# Nanobody design review: a DUF3127 domain-containing protein

A methionine in a loop is the most distinctive residue of this site on the target, a DUF3127 domain-containing protein from the Bacteroidota/Chlorobiota group. The binder is a 118-residue nanobody. None of these designs has been made or assayed, so every structure and binding effect is a prediction.

Target sequence: MAYELQGRLFEIFDTQQITDTFKKREFVVETTSGMYNEYIKMQAVQDKCDLLDSMNKGDQVKVSFDLRGKLVNTKDGRQVYITNINAWRIDRQAGGSSAPQQPNYGQEPPAAGGDYEDVPF

Starting nanobody: EVQLVESGGGLVQPGGSLRLSCAASGYTYLIGNMGWYRQAPGKGREFVAAIFTDGSTNYADSVKGRFTISRDNSKNTVYLQMNSLRAEDTAVYYCAATHKYIYGLQYWGQGTQVTVSS

This is the structural model for those sequences.
């Protein structure tokens, strides 16, 4: 089942070259659900980084994505669960319905400063 | 430490109007967004309208075009102007506010009754 999020492109970050063969690009989609504004950080990896090349801050978009979860053991012996929201398609919207349906509310992120590398998959 | 008090409910004929007010008191600097929910007898509480700290708004589809939310930040008060009222708008209306810093924490008023009847 494909997941979709509709919202406004709030931030588009520069592509990061993580290794010689792996790159990613983060971006933020703003959406509204009831009394909350949500700022959902998503990422595109490898050739999908190019999806953002034609996009601008403020664009209304529909993002198709996968949820990717990783279990990492830190070097101090802790287990950390990492969830990535990996975009594989971004469509610019001309106009849409009201609040988009969010597929899942995120869990609390891991504590900052762990020895975790931010890698996809 | 944050209190929300609704007013302005009452009995109105179909097609009529009412204006609800919700005054916040206490540690009002902790309040982020404000809005309204309603609960009809035997039904769950449903979202009606919200106004965000940046002034933007969100409405349930069932009330768009008929209800208008507004906010006076100097008075920590939110208003709901309800026009073209229908029988299905009959409910207890609750004022709600989000906590500025703690996601998911909400403040609630005691509610005010709105009855739309001939």
């Amino acid at each position: 089942m494909a997941y979709e999020l509709q919202g406004r492109l709030f931030e588009i970050f520069d592509t990061q070259q993580i290794t010689d063969t792996f790159k990613k690009r983060e971006f933020v989609v703003e959406t509204t659900s009831g009394m909350y504004n949500e700022y959902i950080k998503m990422q595109a990896v490898q050739d999908k980084c190019d999806l953002l090349d034609s996009m601008n801050k403020g664009d209304q978009v529909k993002v198709s994505f996968d949820l990717r979860g990783k279990l990492v053991n830190t070097k101090d012996g802790r287990q950390v669960y990492i969830t990535n929201i990996n975009a594989w398609r971004i469509d610019r919207q001309a106009g849409g319905s009201s609040a988009p349906q969010q597929p899942n509310y995120g869990q609390e992120p891991p504590a900052a400063g762990g020895d975790y590398e931010d890698v996809p998959f | 430490e944050v209190q929300l008090v609704e007013s302005g409910g009452g009995l109105v004929q179909p097609g009529g109007s009412l204006r609800l007010s919700c005054a916040a008191s206490g540690y009002t600097y902790l309040i982020g967004n404000m809005g309204w929910y309603r609960q009809a007898p035997g039904k769950g509480r449903e979202f009606v309208a919200a106004i965000f700290t940046d002034g933007s708004t969100n409405y349930a589809d069932s009330v768009k075009g008929r209800f208008t939310i507004s906010r006076d930040n100097s008075k920590n008060t939110v208003y709901l102007q309800m026009n073209s009222l229908r029988a299905e708008d009959t409910a207890v209306y609750y004022c709600a506010a989000t906590h500025k810093y703690i996601y998911g924490l909400q403040y609630w008023g005691q509610g005010t009754q709105v009855t739309v009847s001939s």

Numbering runs sequentially along each chain and follows no antibody scheme. In the starting model the methionine, target M35, lies against binder Y37 and F47 of the framework, A50 and F52 of CDR2, and A96 and T98 of CDR3. Binder N33, in CDR1, hydrogen-bonds to its backbone, while the neighbouring target Y36 meets CDR3 and F52. Each mutant is compared with the parent sequence, the best design up to that point.

## 1. S56W/T57P

Compared with the parent sequence, the binder carrying S56W/T57P shows a large gain in predicted affinity. Neither CDR2 position has a steady contact beforehand. In a shifted pose, W56 lies against target R8, G58, S98, A99 and P100, while P57 still has no lasting partner. Binder N33 gains a hydrogen bond to target N37, binder D54 reaches target F10 and Y39, and binder Y103 leaves target E38.

Burial of the broad indole ring probably drives the gain, though proline may help by stiffening the loop. Both changes are carried forward.

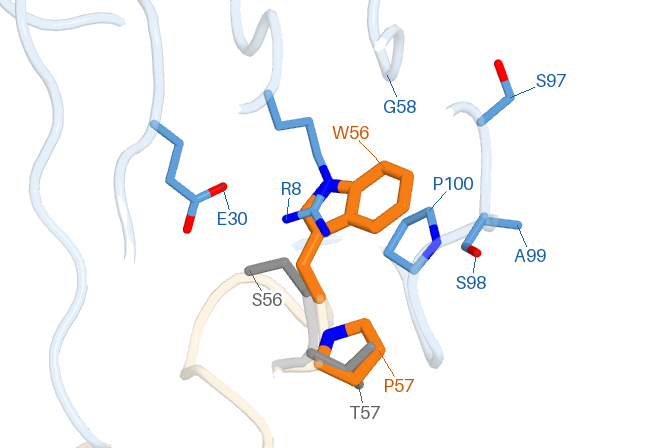
S56W/T57P near target R8, G58 and S98 to P100, with the old binder laid onto the new pose, old side chains in gray, new ones in orange and target residues in blue. These views use one predicted model apiece and draw its polar contacts as dashes; the discussion ignores those that don't recur across predictions.

## 2. W56S/G104N

The W56S/G104N changes sharply decrease predicted affinity. Serine gives up the tryptophan's packing and only grazes target R8 and E30. The pose moves, and binder D54 loses its hydrogen bond to target Y39. In CDR3, position 104 brushes target Y36 as either residue. Because P57 is still present, the result points to W56 as the valuable residue, although G104N may carry its own cost. The parent sequence stays.

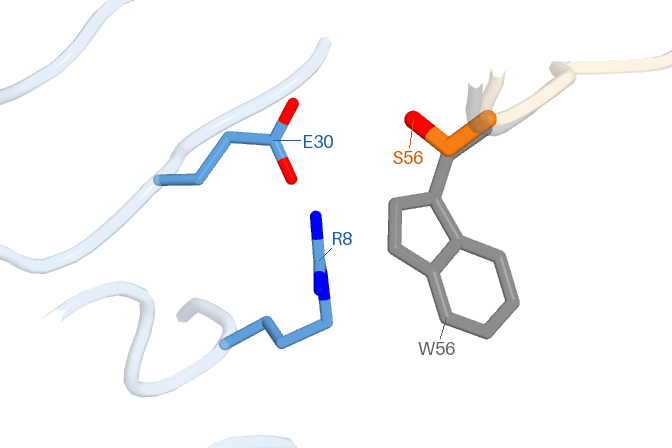
W56S beside target R8 and E30, with the old binder laid onto the new pose.

## 3. I51R/N58R

If I51R/N58R is introduced, binding is predicted to weaken greatly. In the parent's CDR2, I51 hardly meets target Q101, and N58 hydrogen-bonds to the backbone of target G34. The mutant cannot be placed reliably, so no new contacts explain the loss. Two long, charged side chains may simply be hard to fit here. Neither is kept.

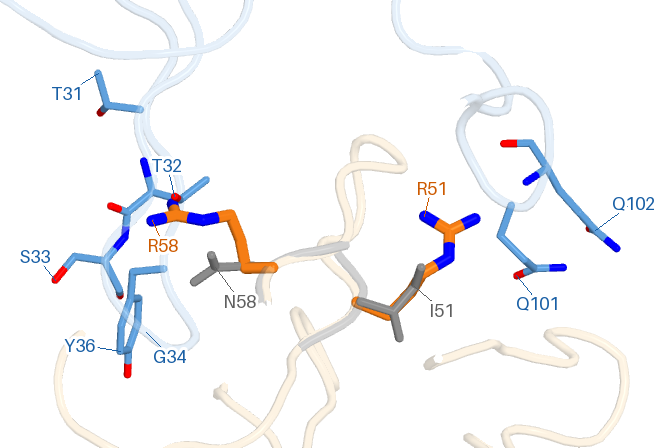
I51R/N58R laid onto the parent's pose, near target T32, G34, Y36 and Q101.

## 4. D54S/Q106E

When D54S/Q106E is applied, modelled binding strengthens. Binder D54, in CDR2, rests on target F10 and hydrogen-bonds to target Y39, but its negative charge sits near target E30. Serine keeps the F10 contact, shedding both the bond and the likely repulsion. In CDR3, E106 retains glutamine's packing and hydrogen bond with target Y36 and also reaches target M35.

Elsewhere, binder Y37 gains a hydrogen bond to the M35 backbone as binder F47 leaves that residue. Binder F52 meets target E30, and W56 trades target S98 for L9. Either change could be responsible, and both are carried forward.

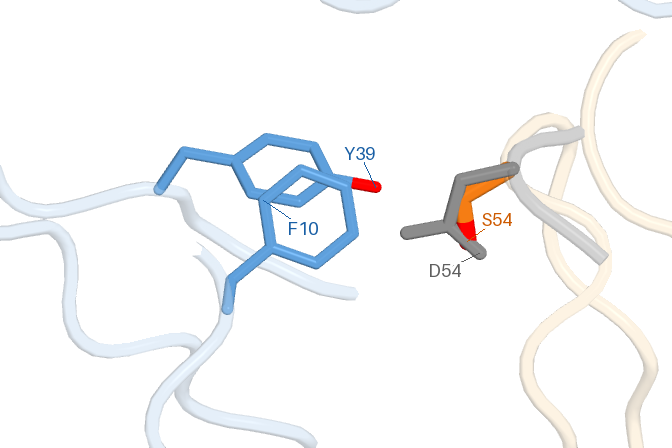
D54S beside target F10 and Y39, with the old binder laid onto the new pose.

## 5. W56Y/I102W

Under W56Y/I102W, the interface is expected to become much weaker. In the parent, W56 spans target R8, L9, F10, K57, G58 and P100, and tyrosine holds none of them steadily. As the pose shifts, binder S54 leaves target F10, F52 leaves target E30, and P57 loses a backbone hydrogen bond to target R8. CDR3 position 102 has no lasting contact before or after, so the smaller ring at 56 is the likelier cause. The mutant is dropped.

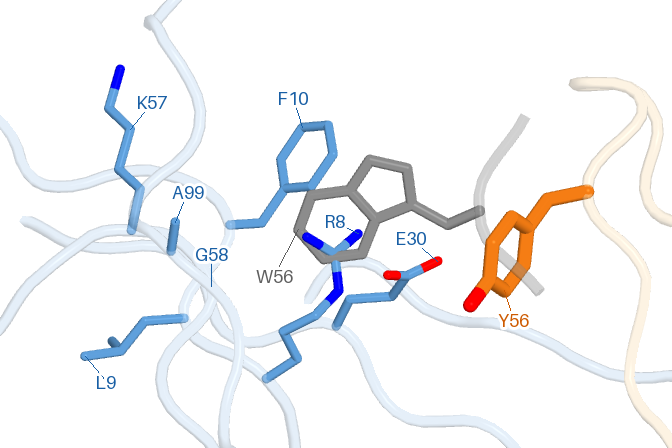
W56Y among target R8, L9, F10, K57 and G58.

## 6. S54T/T98M

The S54T/T98M pair seems to hurt predicted binding badly. Threonine at 54 loses target F10 and only skims Y39. In CDR3, M98 keeps target Y36 but gives up the M35 contact that T98 makes. Binder W56 also comes off target R8 and L9, and F52 off target E30. Both changes add bulk where the fit may already be close, and their effects cannot be separated. Neither is kept.

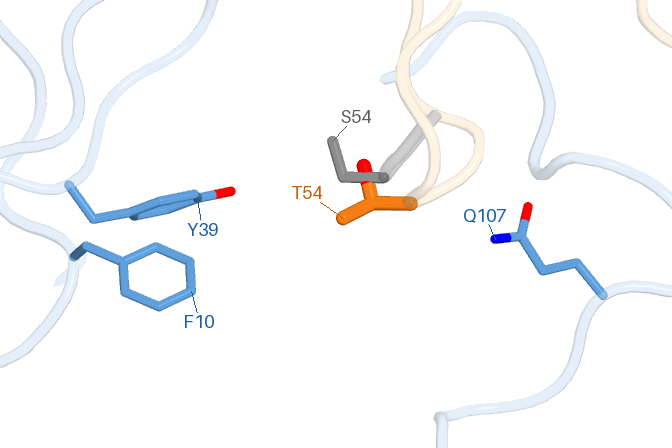
S54T near target F10, Y39 and Q107.

## 7. N58S/L105R

Relative to the parent sequence, the N58S/L105R mutant gains predicted affinity. The contacts do not explain why. Binder N58 lies against target T32 and hydrogen-bonds to the G34 backbone, whereas serine only grazes target R8 and T32. CDR3 position 105 stays at the edge of target Y36, and binder F52 loses target E30. Replacing a largely unengaged leucine with arginine may suit the solvent, but that is conjecture. Both changes are carried forward.

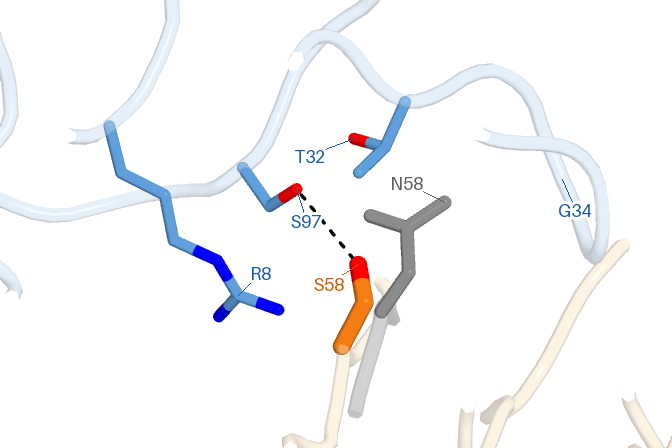
N58S near target R8, T32, G34 and S97.

## 8. A50S/G104E

Within the binder, A50S/G104E greatly decreases computed affinity. Serine at CDR2 position 50 keeps alanine's contact with target M35 and adds a hydrogen bond to the target G34 backbone. Binder F52 regains target E30, and position 104 still only brushes target Y36. Nothing in these contacts accounts for the loss. Burying a hydroxyl beside methionine may be costly, or CDR3 may need glycine's flexibility. The parent sequence stays.

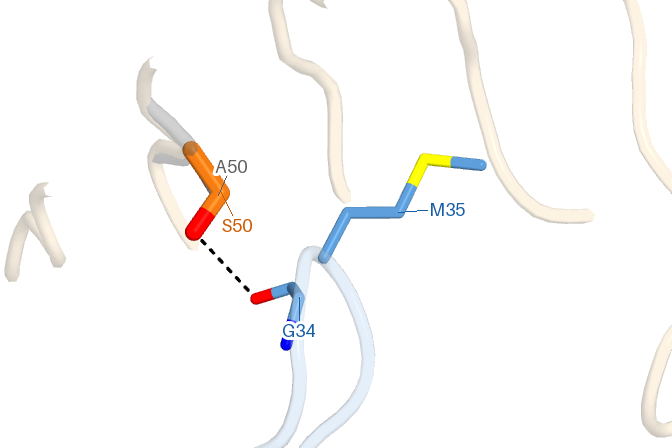
A50S beside target G34 and M35, with the old binder laid onto the new pose.

## 9. S54V/E106V

If S54V/E106V is introduced, binding is expected to weaken greatly. V54 leaves target F10 for target Y39 and Y105, and its backbone hydrogen-bonds to target N37 and Y39. V106 loses glutamate's hold on target M35 and Y36, including a hydrogen bond that valine's side chain cannot make.

In the shifted pose, binder G104 gains a backbone bond to target Y36. However, the bonds from binder N33 to target N37 and from binder Y37 to target M35 disappear, and W56 leaves target L9. The new contacts apparently fail to repay the old, and the mutant is dropped.

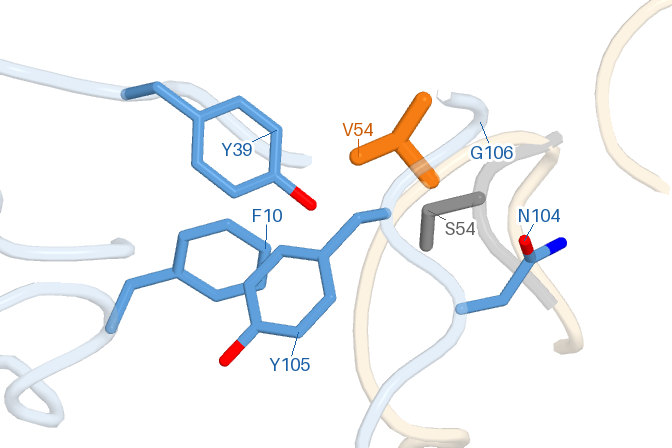
S54V near target F10, Y39 and Y105, with the old binder laid onto the new pose.

## 10. W56D/P57E

When W56D/P57E is applied, the modelled interaction weakens severely. D56 forms a salt bridge with target R8, but it sits near the like charge of target E30 and loses the indole's packing. E57 lacks proline's backbone bond to R8, and binder S54 leaves target F10 as the pose moves. Pairing with the arginine's charge seems a poor substitute for covering this surface. Neither change is kept.

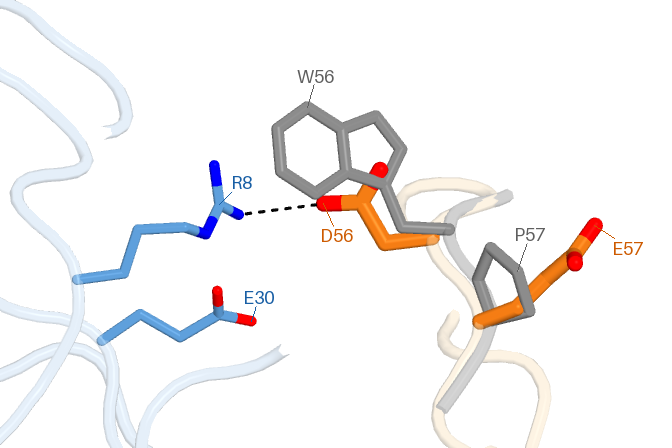
W56D/P57E beside target R8 and E30, with the old binder laid onto the new pose.

## 11. S54P/Y103F

Under S54P/Y103F, the predicted interface becomes far weaker. P54 keeps target F10, adds packing with Y39, and makes backbone hydrogen bonds to target N37 and Y39. In CDR3, F103 rests on target Y36 as tyrosine does. Yet the pose shifts, pulling binder W56 off target L9 and breaking the bond between binder P57 and target R8. Proline may reshape CDR2 at its neighbours' expense, though Y103F cannot be excluded. The parent sequence stays.

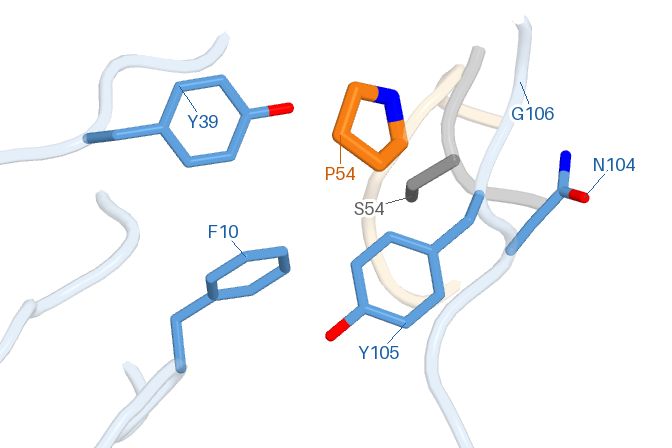
S54P near target F10, Y39 and Y105, with the old binder laid onto the new pose.

## 12. W56Y/G104Y

In the prediction, W56Y/G104Y seems to hurt a great deal. Of the tryptophan's partners, Y56 retains only target R8. Y104 now lies against target Y36, but binder Y103 loses that same contact, and the shifted pose costs P57 its bond to R8. As in mutant 5, a smaller aromatic ring appears unable to stand in for the indole. The mutant is dropped.

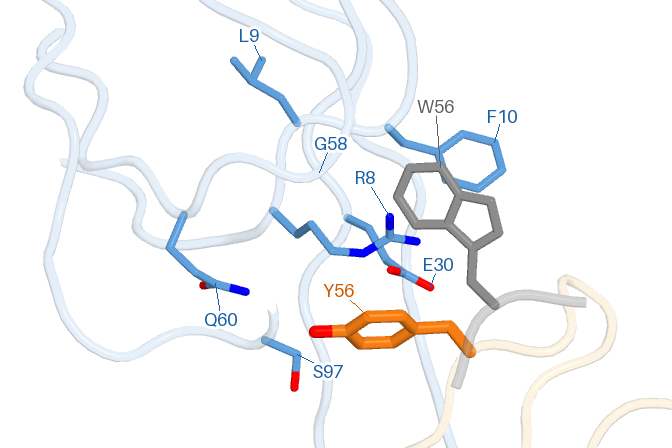
W56Y among target R8, L9, F10, E30 and G58.

## 13. N33W/P57D

Against the parent sequence, the binder carrying N33W/P57D shows a large loss of predicted affinity. In the parent, N33 hydrogen-bonds to target N37 and the M35 backbone, while the P57 backbone bonds to target R8. The mutant yields no trustworthy pose, so its contacts are unknown. Tryptophan plausibly crowds the methionine loop, and aspartate may loosen CDR2. Neither is kept.

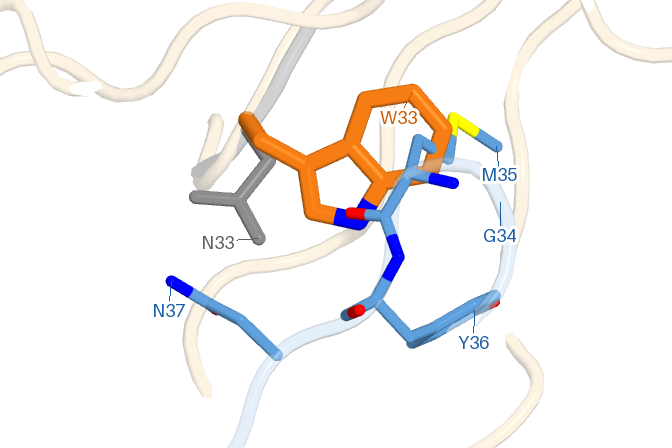
N33W laid onto the parent's pose, beside target G34, M35, Y36 and N37.

## 14. Y59D/Y103I

The Y59D/Y103I changes do not appreciably alter predicted affinity. CDR2 position 59 has no steady contact as either residue. I103 loses tyrosine's packing against target Y36, and the pose shifts. That contact seems dispensable, perhaps because binder F52, T98 and E106 also cover Y36. With no gain, the parent sequence stays.

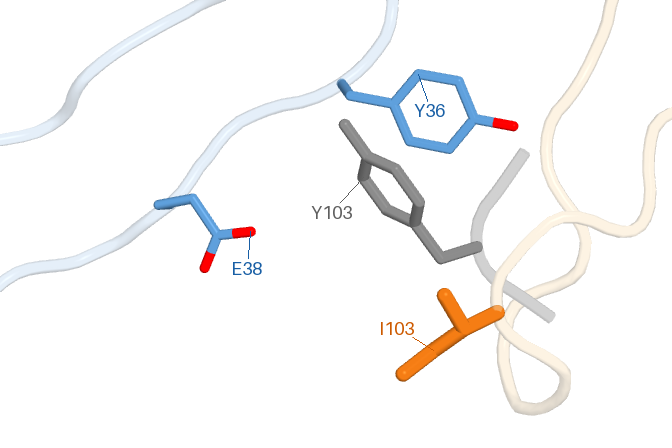
Y103I near target Y36 and E38.

## 15. F52Q/R105V

If F52Q/R105V is introduced, binding is predicted to fall steeply. Binder F52 lies across target T32, M35, Y36 and N37. Glutamine keeps only N37 and adds a hydrogen bond to target E30. The pose moves, taking binder S54 off target F10 and W56 off L9 and F10. Position 105 remains marginal to target Y36, so the missing phenyl ring is the more probable cause. The mutant is dropped.

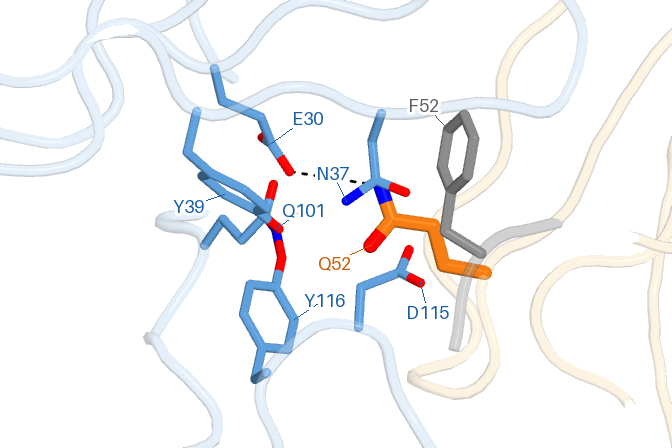
F52Q near target E30, N37 and Y39, with the old binder laid onto the new pose.

## 16. F52W/A96Y

When F52W/A96Y is applied, binding is expected to weaken greatly. Both binder positions touch target M35 in the parent, and both become larger. No dependable pose emerges, so it is only an inference that they fill the space the methionine needs. Neither change is kept.

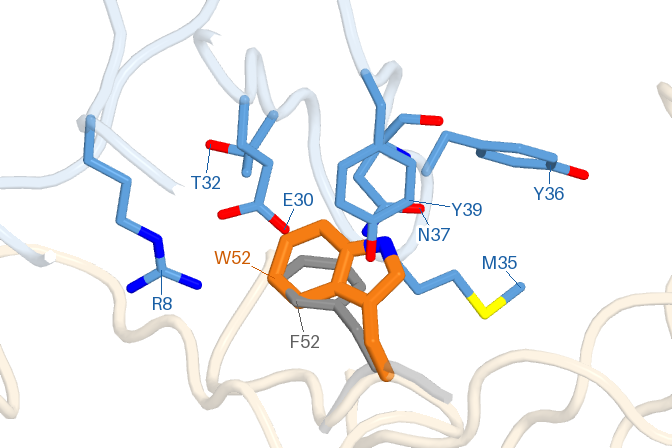
F52W laid onto the parent's pose, among target T32, M35, Y36 and N37.

## The resulting design

The best design is mutant 7, which carries D54S/S56W/T57P/N58S/L105R/Q106E relative to the start. It is predicted to bind far better than the starting nanobody, and its interface is modelled with confidence.

Final sequence: EVQLVESGGGLVQPGGSLRLSCAASGYTYLIGNMGWYRQAPGKGREFVAAIFTSGWPSYADSVKGRFTISRDNSKNTVYLQMNSLRAEDTAVYYCAATHKYIYGREYWGQGTQVTVSS

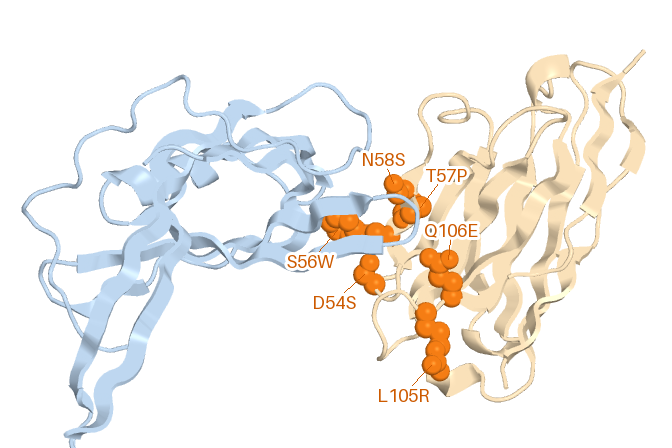
The final complex, with the target in pale blue, the binder in pale orange and side chains that differ from the start as orange spheres.

## What this target wants

The predictions favor a close fit around target M35 and Y36. On the binder, that means phenylalanine at 52, alanines at 50 and 96, a compact threonine at 98, and the framework aromatics Y37 and F47. Binder N33 and E106 supply hydrogen bonds to the same stretch of the target.

They also favor covering target R8, L9, F10, K57 and G58 with a tryptophan at binder position 56, flanked by a small, uncharged serine at 54 and a proline at 57. Binder S58 and R105 are favored as a pair for unclear reasons, while positions 59 and 103 appear tolerant.

The predictions disfavor mutants that add bulk around the methionine, replace binder W56 or G104, or put a branched residue or proline at 54. Acidic side chains near target E30 also look unfavorable, as does trading broad packing for a hydrogen bond or salt bridge. Because every mutant combines two changes, each preference at a single position remains an inference, with W56 the best supported.